Interviewer: How does the starting design, an 83-residue minibinder, sit on its target, a bacterial CsbD family protein?

The target is: MNSDTVAGNWKQFVGKAREKWGKLTDSDWETMAGKKDQVVGKIQERYGITREEAQKQYDEFDHTSREADATSASPSKL

The starting binder is: SYSLEEVADIFGYLIYLASPEPGNDEAHRAVVEYTRALRRGASPAEIRRIGRRVLRLFRRHPSVRRFLRRNPALLRAVRAALA

Computed backbone of the complex, before any changes:
Amino acid sequence: MNSDTVAGNWKQFVGKAREKWGKLTDSDWETMAGKKDQVVGKIQERYGITREEAQKQYDEFDHTSREADATSASPSKL
Amino acid sequence: SYSLEEVADIFGYLIYLASPEPGNDEAHRAVVEYTRALRRGASPAEIRRIGRRVLRLFRRHPSVRRFLRRNPALLRAVRAALA
Repeated sequence: MNSDTVAGNWKQFVGKAREKWGKLTDSDWETMAGKKDQVVGKIQERYGITREEAQKQYDEFDHTSREADATSASPSKL
Repeated sequence: SYSLEEVADIFGYLIYLASPEPGNDEAHRAVVEYTRALRRGASPAEIRRIGRRVLRLFRRHPSVRRFLRRNPALLRAVRAALA
């Protein structure tokens, strides 16, 4: 098992999220960590969209990231 | 073993796993405390102490416990970094 893969995959997940939601700051990510409801809430806040819309964007991103991870790395646990 | 910064990334993922489970606020706050201590340049001993508390709190979360049981080398490396 490759323990560096977990940290690296998480860094990639966050990196892609920063690219998609450029209004989220480094401080935002520090405060949210991996907590999904916090991420959705911050997207809602920074973009001025409904919670329902922010949740939809996040869910699509999360699903897409898990599929990409499965094809580009060993079966890891995202 | 991991650097203390790599442990922060692992903790972020563990919060992601625990996110749908109830009672994760304490673990979340502890992870934020860990990351903030890193950024402000707290002593390694303080950072490790916070990290050990984070691991203790994560034992309350079935998804995290299951993940760590399936990844014993990762758990050993994290514990070694926080020793």

Designer: The structures and outcomes here all come from computed models of the complex, not from measurements. On the binder's first helix, Tyr13 lies against target Val6, Trp10, Lys77 and Leu78, while Tyr16 meets target Trp10 and hydrogen-bonds to Asp62 and Arg66. The second helix follows the target from Glu30 to Lys35, forming salt bridges to both.

Interviewer: Taking that as the reference, what does changing binder isoleucine 15 to leucine do?

Designer: Predicted affinity is much lower. This first-helix residue rests on a target loop, where leucine keeps Lys35 but trades Gly34 for Ala33. Binder Tyr16 also loses target Gly34. Only a branch point moves, so shape seems to matter here.

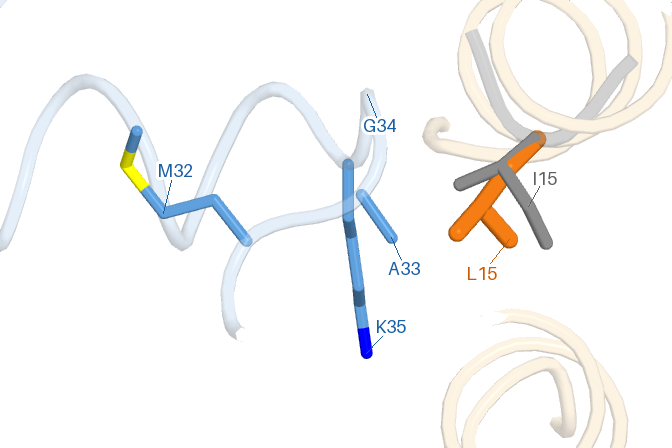
Isoleucine 15 to leucine, with the old side chain gray, the new one orange, and target Ala33, Gly34 and Lys35 blue. Here and below, any dashes link polar atoms that lie close in one sampled model; the discussion ignores those that don't recur across predictions.

Interviewer: What about tyrosine 16 to glutamine with histidine 28 to aspartate?

Designer: This mutant has far lower predicted affinity and no reliable pose. It removes the ring against target Trp10, and a second-helix histidine that hydrogen-bonds to the backbone of target Thr31 and Met32. Either loss could be responsible.

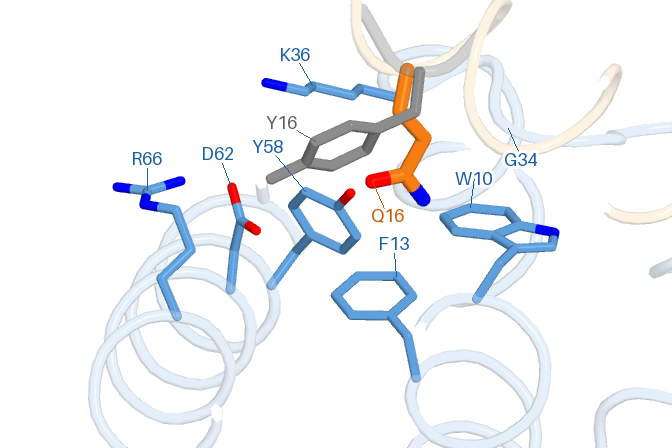
Tyrosine 16 to glutamine, overlaid on the reference pose near target Trp10, Asp62 and Arg66.

Interviewer: And isoleucine 15 to methionine with asparagine 24 to threonine?

Designer: Predicted affinity is higher, and this becomes the reference. Methionine spans target Ala33, Gly34 and Lys35, while threonine, on the second helix, keeps the hydrogen bond to Lys35. Binder Val31 gains target Ala33, though binder Tyr13 and Tyr16 lose some packing. A flexible, unbranched chain may follow the loop better, but neither change can be credited alone.

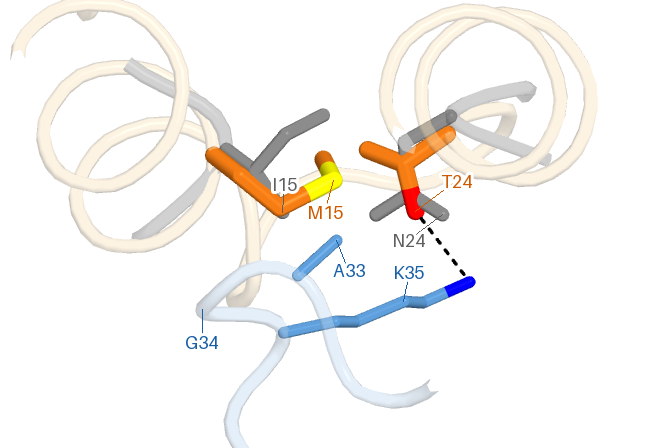
Isoleucine 15 to methionine and asparagine 24 to threonine, beside target Ala33, Gly34 and Lys35.

Interviewer: How does glycine 12 to glutamate fare?

Designer: It raises predicted affinity and is carried forward. Glycine, on the first helix, only grazes the target. Glutamate lies against target Trp10 and Ala33 and hydrogen-bonds to the tryptophan, plausibly filling a gap while giving the indole NH a partner.

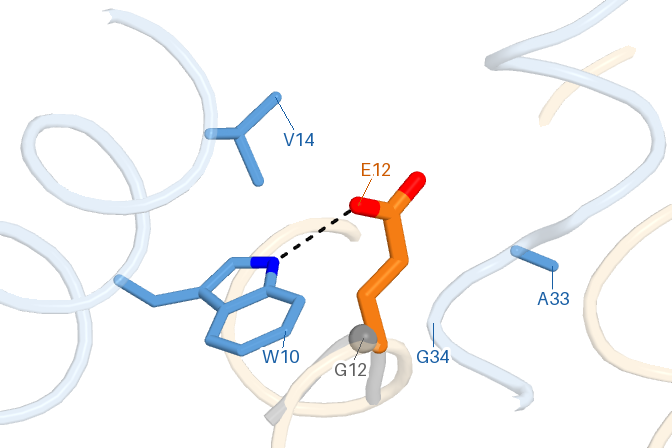
Glycine 12 to glutamate, among target Trp10, Val14 and Ala33.

Interviewer: Isoleucine 10 to methionine, plus histidine 28 to phenylalanine?

Designer: Predicted affinity falls sharply, and the binder's placement is uncertain. Its Ile10 hardly reaches target Ala7, whereas His28 bonds to the target backbone. Phenylalanine cannot make those hydrogen bonds, a likely but unisolated cause.

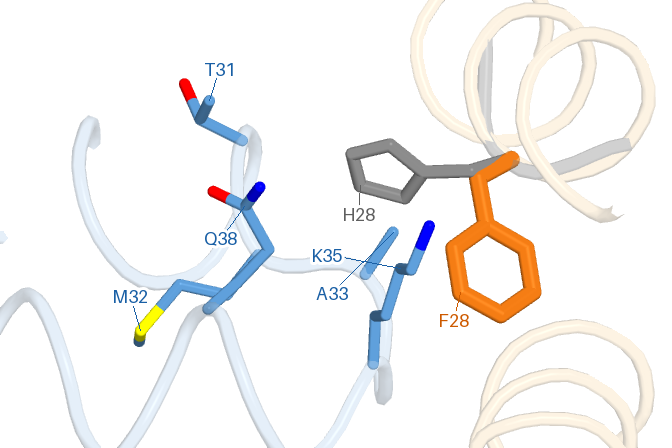
Histidine 28 to phenylalanine, overlaid on the reference pose near target Thr31, Met32 and Lys35.

Interviewer: Suppose we take isoleucine 10 to tryptophan and arginine 36 to tyrosine.

Designer: Then predicted affinity is lower. Tryptophan adds packing against target Ser3, Val6 and Ala7, but tyrosine gives up the arginine's salt bridge from the second helix to target Glu30. Binder Glu12 also loses its hydrogen bond to target Trp10. The added bulk apparently does not repay the polar losses.

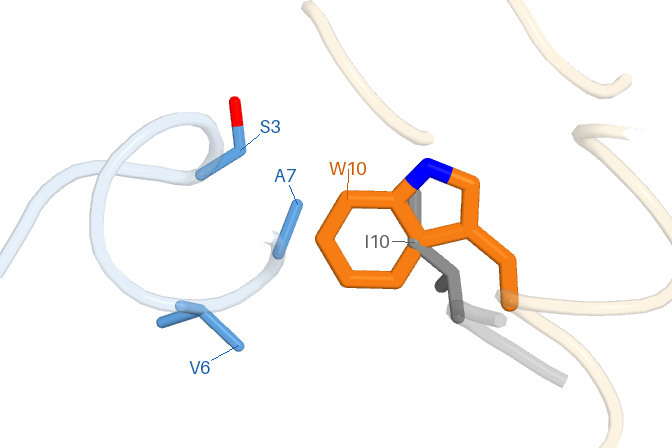
Isoleucine 10 to tryptophan, beside target Ser3, Val6 and Ala7.

Interviewer: What of tyrosine 2 to serine with tyrosine 13 to methionine?

Designer: Much lower predicted affinity, with no dependable pose. In the reference, binder Tyr2 hydrogen-bonds from the opening loop to target Ser3, and Tyr13 covers target Val6 and Trp10 while bonding to the Leu78 backbone. Neither replacement offers a ring with a far-reaching hydroxyl.

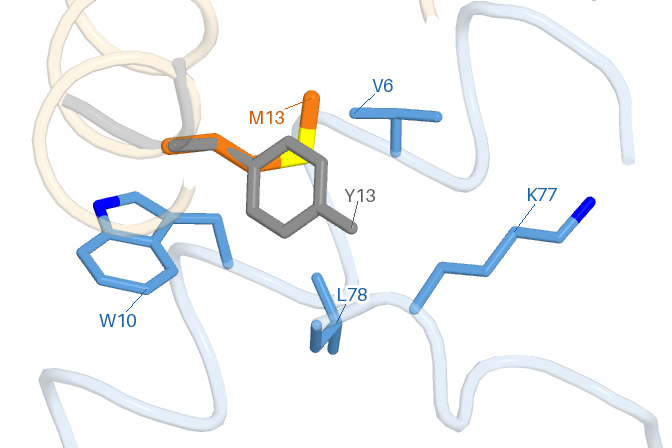
Tyrosine 13 to methionine, overlaid on the reference pose near target Val6, Trp10 and Leu78.

Interviewer: And leucine 17 to asparagine with leucine 74 to serine?

Designer: The pair lowers predicted affinity greatly. Binder Leu74, on the fifth helix, rests against target Ser3 and Val6, while serine merely brushes Asn2. Binder Leu17 has no stable target contact, and asparagine only skims target Arg66. Losing two hydrophobic side chains might also loosen the binder's own fold.

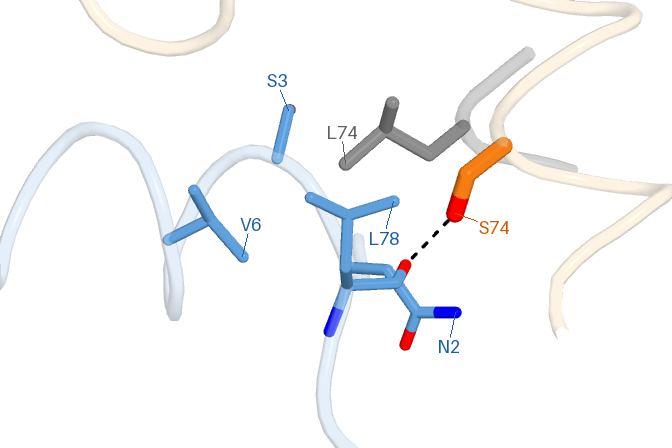
Leucine 74 to serine, near target Asn2, Ser3 and Val6.

Interviewer: What happens with aspartate 9 to proline and proline 20 to aspartate?

Designer: Predicted affinity comes out higher, so both join the reference. Pro9, in the first helix, touches target Ala7 and Lys11 just as aspartate does. In the loop after that helix, Asp20 turns a glancing contact with target Lys36 into a salt bridge. That pairing is a plausible explanation, though the changes are not separated.

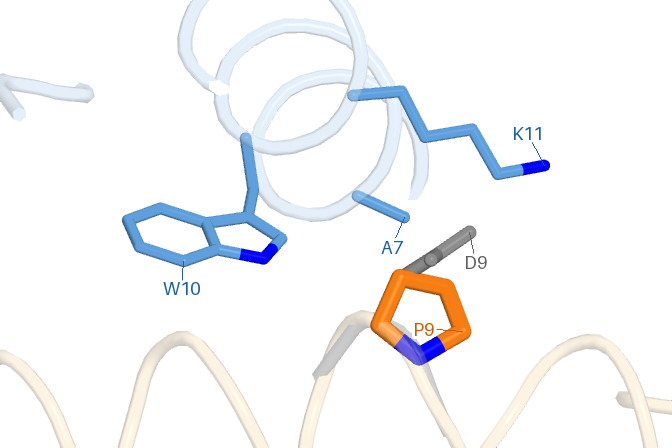
Aspartate 9 to proline, beside target Ala7, Trp10 and Lys11.

Interviewer: Glutamate 12 to leucine, together with tyrosine 13 to phenylalanine?

Designer: Predicted affinity is far lower, and no trustworthy pose emerges. These changes remove the groups that hydrogen-bond to target Trp10 and the Lys77 backbone, suggesting that hydrophobic contact alone is insufficient here.

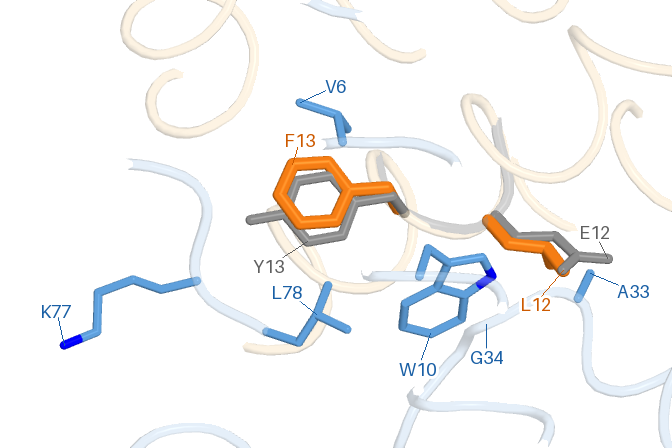
Glutamate 12 to leucine and tyrosine 13 to phenylalanine, overlaid on the reference pose near target Trp10 and Lys77.

Interviewer: How about methionine 15 to phenylalanine?

Designer: That alone brings a steep drop in predicted affinity and leaves the pose unresolved. A rigid ring probably cannot settle along target Ala33 to Lys35 as methionine does.

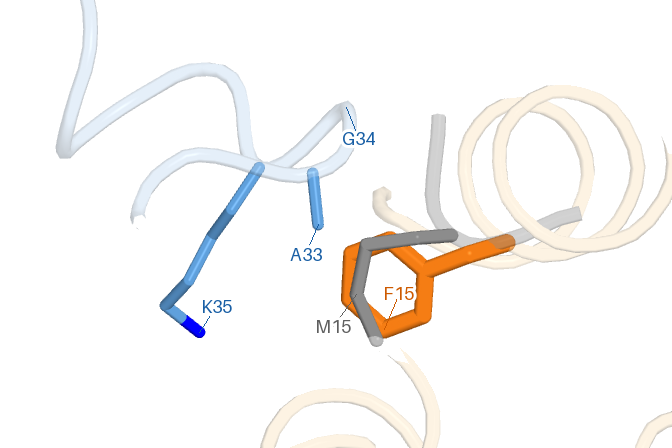
Methionine 15 to phenylalanine, beside target Ala33, Gly34 and Lys35.

Interviewer: And tyrosine 13 to aspartate?

Designer: The mutant's predicted affinity is much lower. Aspartate hydrogen-bonds to the backbone of target Gly8, Asn9 and Trp10, but loses the ring's packing against Trp10, Lys77 and Leu78. The pose shifts, and binder Tyr2 and Glu12 lose hydrogen bonds. The new bonds seem a poor exchange for the original fit.

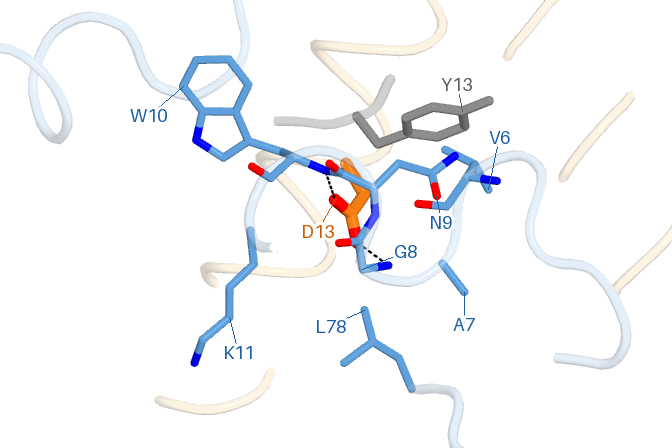
Tyrosine 13 to aspartate, near target Val6, Gly8, Asn9 and Trp10.

Interviewer: What do tyrosine 16 to serine and threonine 24 to aspartate give?

Designer: Far lower predicted affinity, without a credible pose. Serine is probably too short to bridge target Trp10, Lys36 and Asp62 as tyrosine does. Aspartate could in principle take over threonine's bond to target Lys35, but its own effect is unknown.

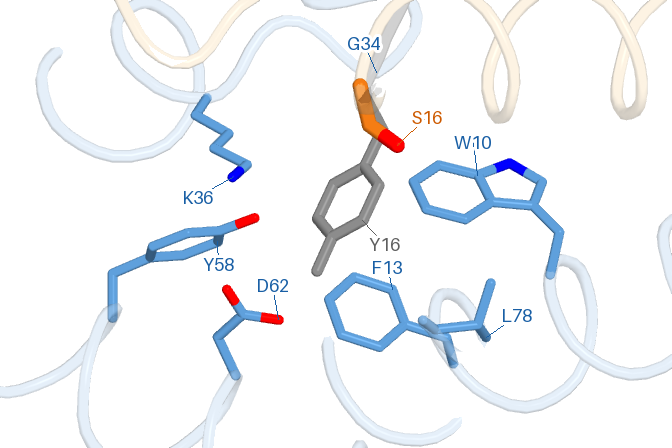
Tyrosine 16 to serine, overlaid on the reference pose near target Trp10, Lys36 and Asp62.

Interviewer: Threonine 24 to tryptophan with valine 32 to alanine?

Designer: Predicted affinity drops a long way, and the docking is uncertain. On the second helix, a large ring replaces the small hydrogen-bonding partner of target Lys35, and the side chain against target Thr31 shrinks. Crowding or lost contact could each contribute.

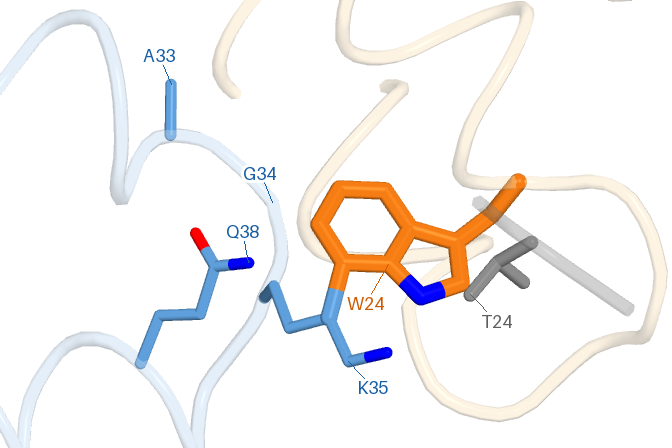
Threonine 24 to tryptophan, near target Lys35 and Gln38.

Interviewer: What about serine 19 to asparagine and arginine 36 to glutamate?

Designer: Together they leave predicted affinity much lower. Asparagine, on the first helix, keeps serine's bond to the target Lys36 backbone and adds one to Gly34, but binder Asp20 loses its salt bridge, and Met15 and Tyr16 lose some packing. Glutamate also forfeits the bridge to target Glu30, which it may repel.

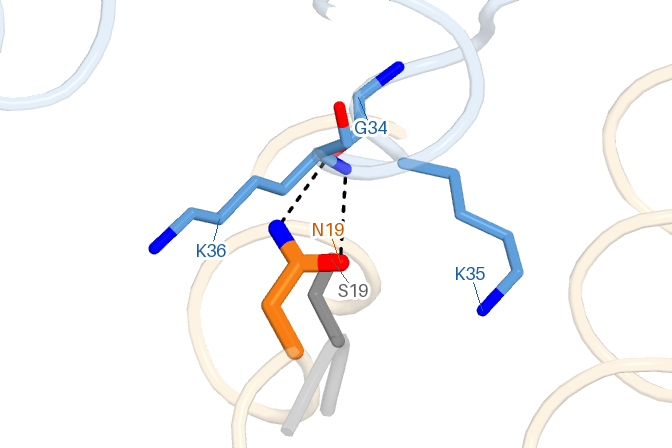
Serine 19 to asparagine, beside target Gly34, Lys35 and Lys36.

Interviewer: And glutamate 12 to tyrosine with arginine 36 to asparagine?

Designer: Here predicted affinity is far lower, with no settled pose. Tyrosine may be too large for the space by target Trp10 and Ala33, and neutral asparagine cannot form a salt bridge with target Glu30.

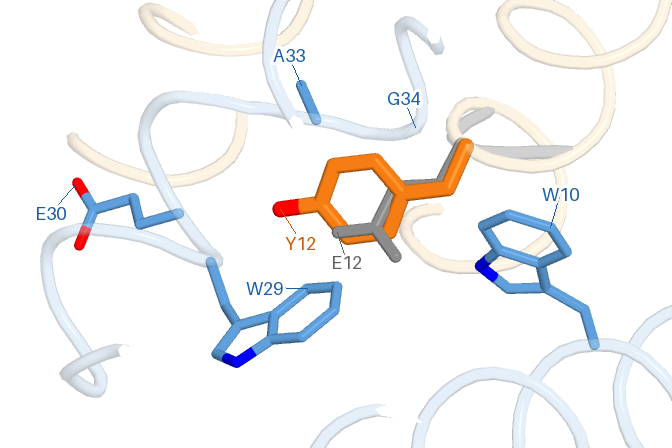
Glutamate 12 to tyrosine, overlaid on the reference pose near target Trp10 and Ala33.

Interviewer: How does methionine 15 to tyrosine do?

Designer: It lowers predicted affinity sharply, and the binder cannot be placed reliably. As with phenylalanine, the target loop around Gly34 appears to accommodate a ring poorly.

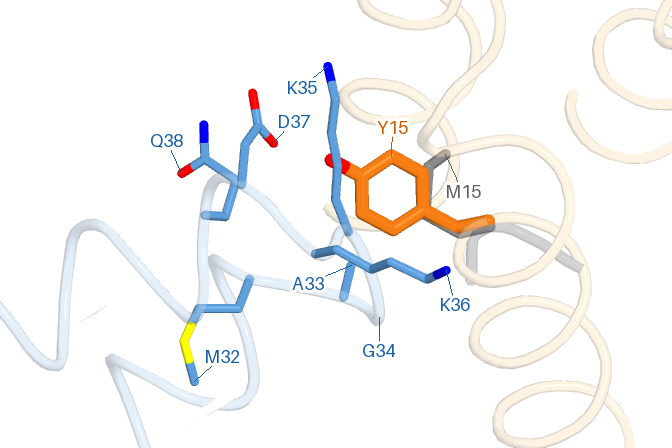
Methionine 15 to tyrosine, overlaid on the reference pose near target Ala33, Gly34 and Lys35.

Interviewer: Which design is best overall?

Designer: The one carrying Pro9, Glu12, Met15, Asp20 and Thr24. Its predicted affinity is far higher than the starting design's, and its interface is modelled with confidence.

Its sequence is: SYSLEEVAPIFEYLMYLASDEPGTDEAHRAVVEYTRALRRGASPAEIRRIGRRVLRLFRRHPSVRRFLRRNPALLRAVRAALA

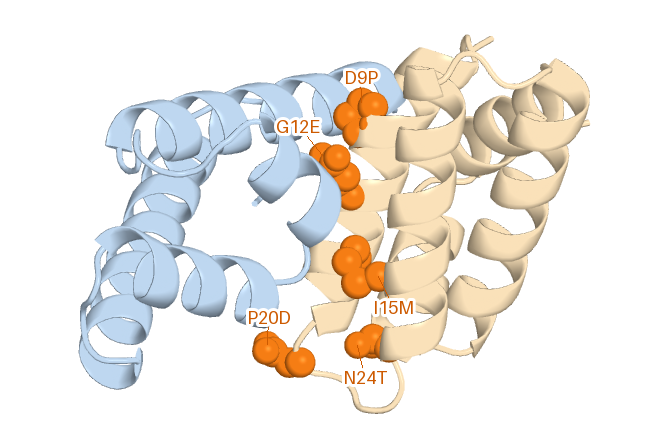
The final complex, with the target pale blue, the binder pale orange, and side chains that differ from the start as orange spheres.

Interviewer: So what does this target want from a binder?

Designer: Around target Trp10, the predictions favor side chains that both pack and hydrogen-bond: glutamate at binder position 12 and tyrosines at 13 and 16. Along the target's Ala33 to Lys35 loop, they favor flexible methionine at 15, a small polar residue at 24, and histidine at 28 to bond with the nearby backbone. Complementary charges flank these, with binder Asp20 facing target Lys36, Asp25 facing Lys35, and Arg36 and Arg39 facing Glu30.

They disfavor leucine or aromatic rings at binder position 15 and aspartate at 13, each seen as a single change. Less directly, the paired changes argue against shortening binder Tyr16, replacing His28 or Arg36, or making Leu17 and Leu74 polar.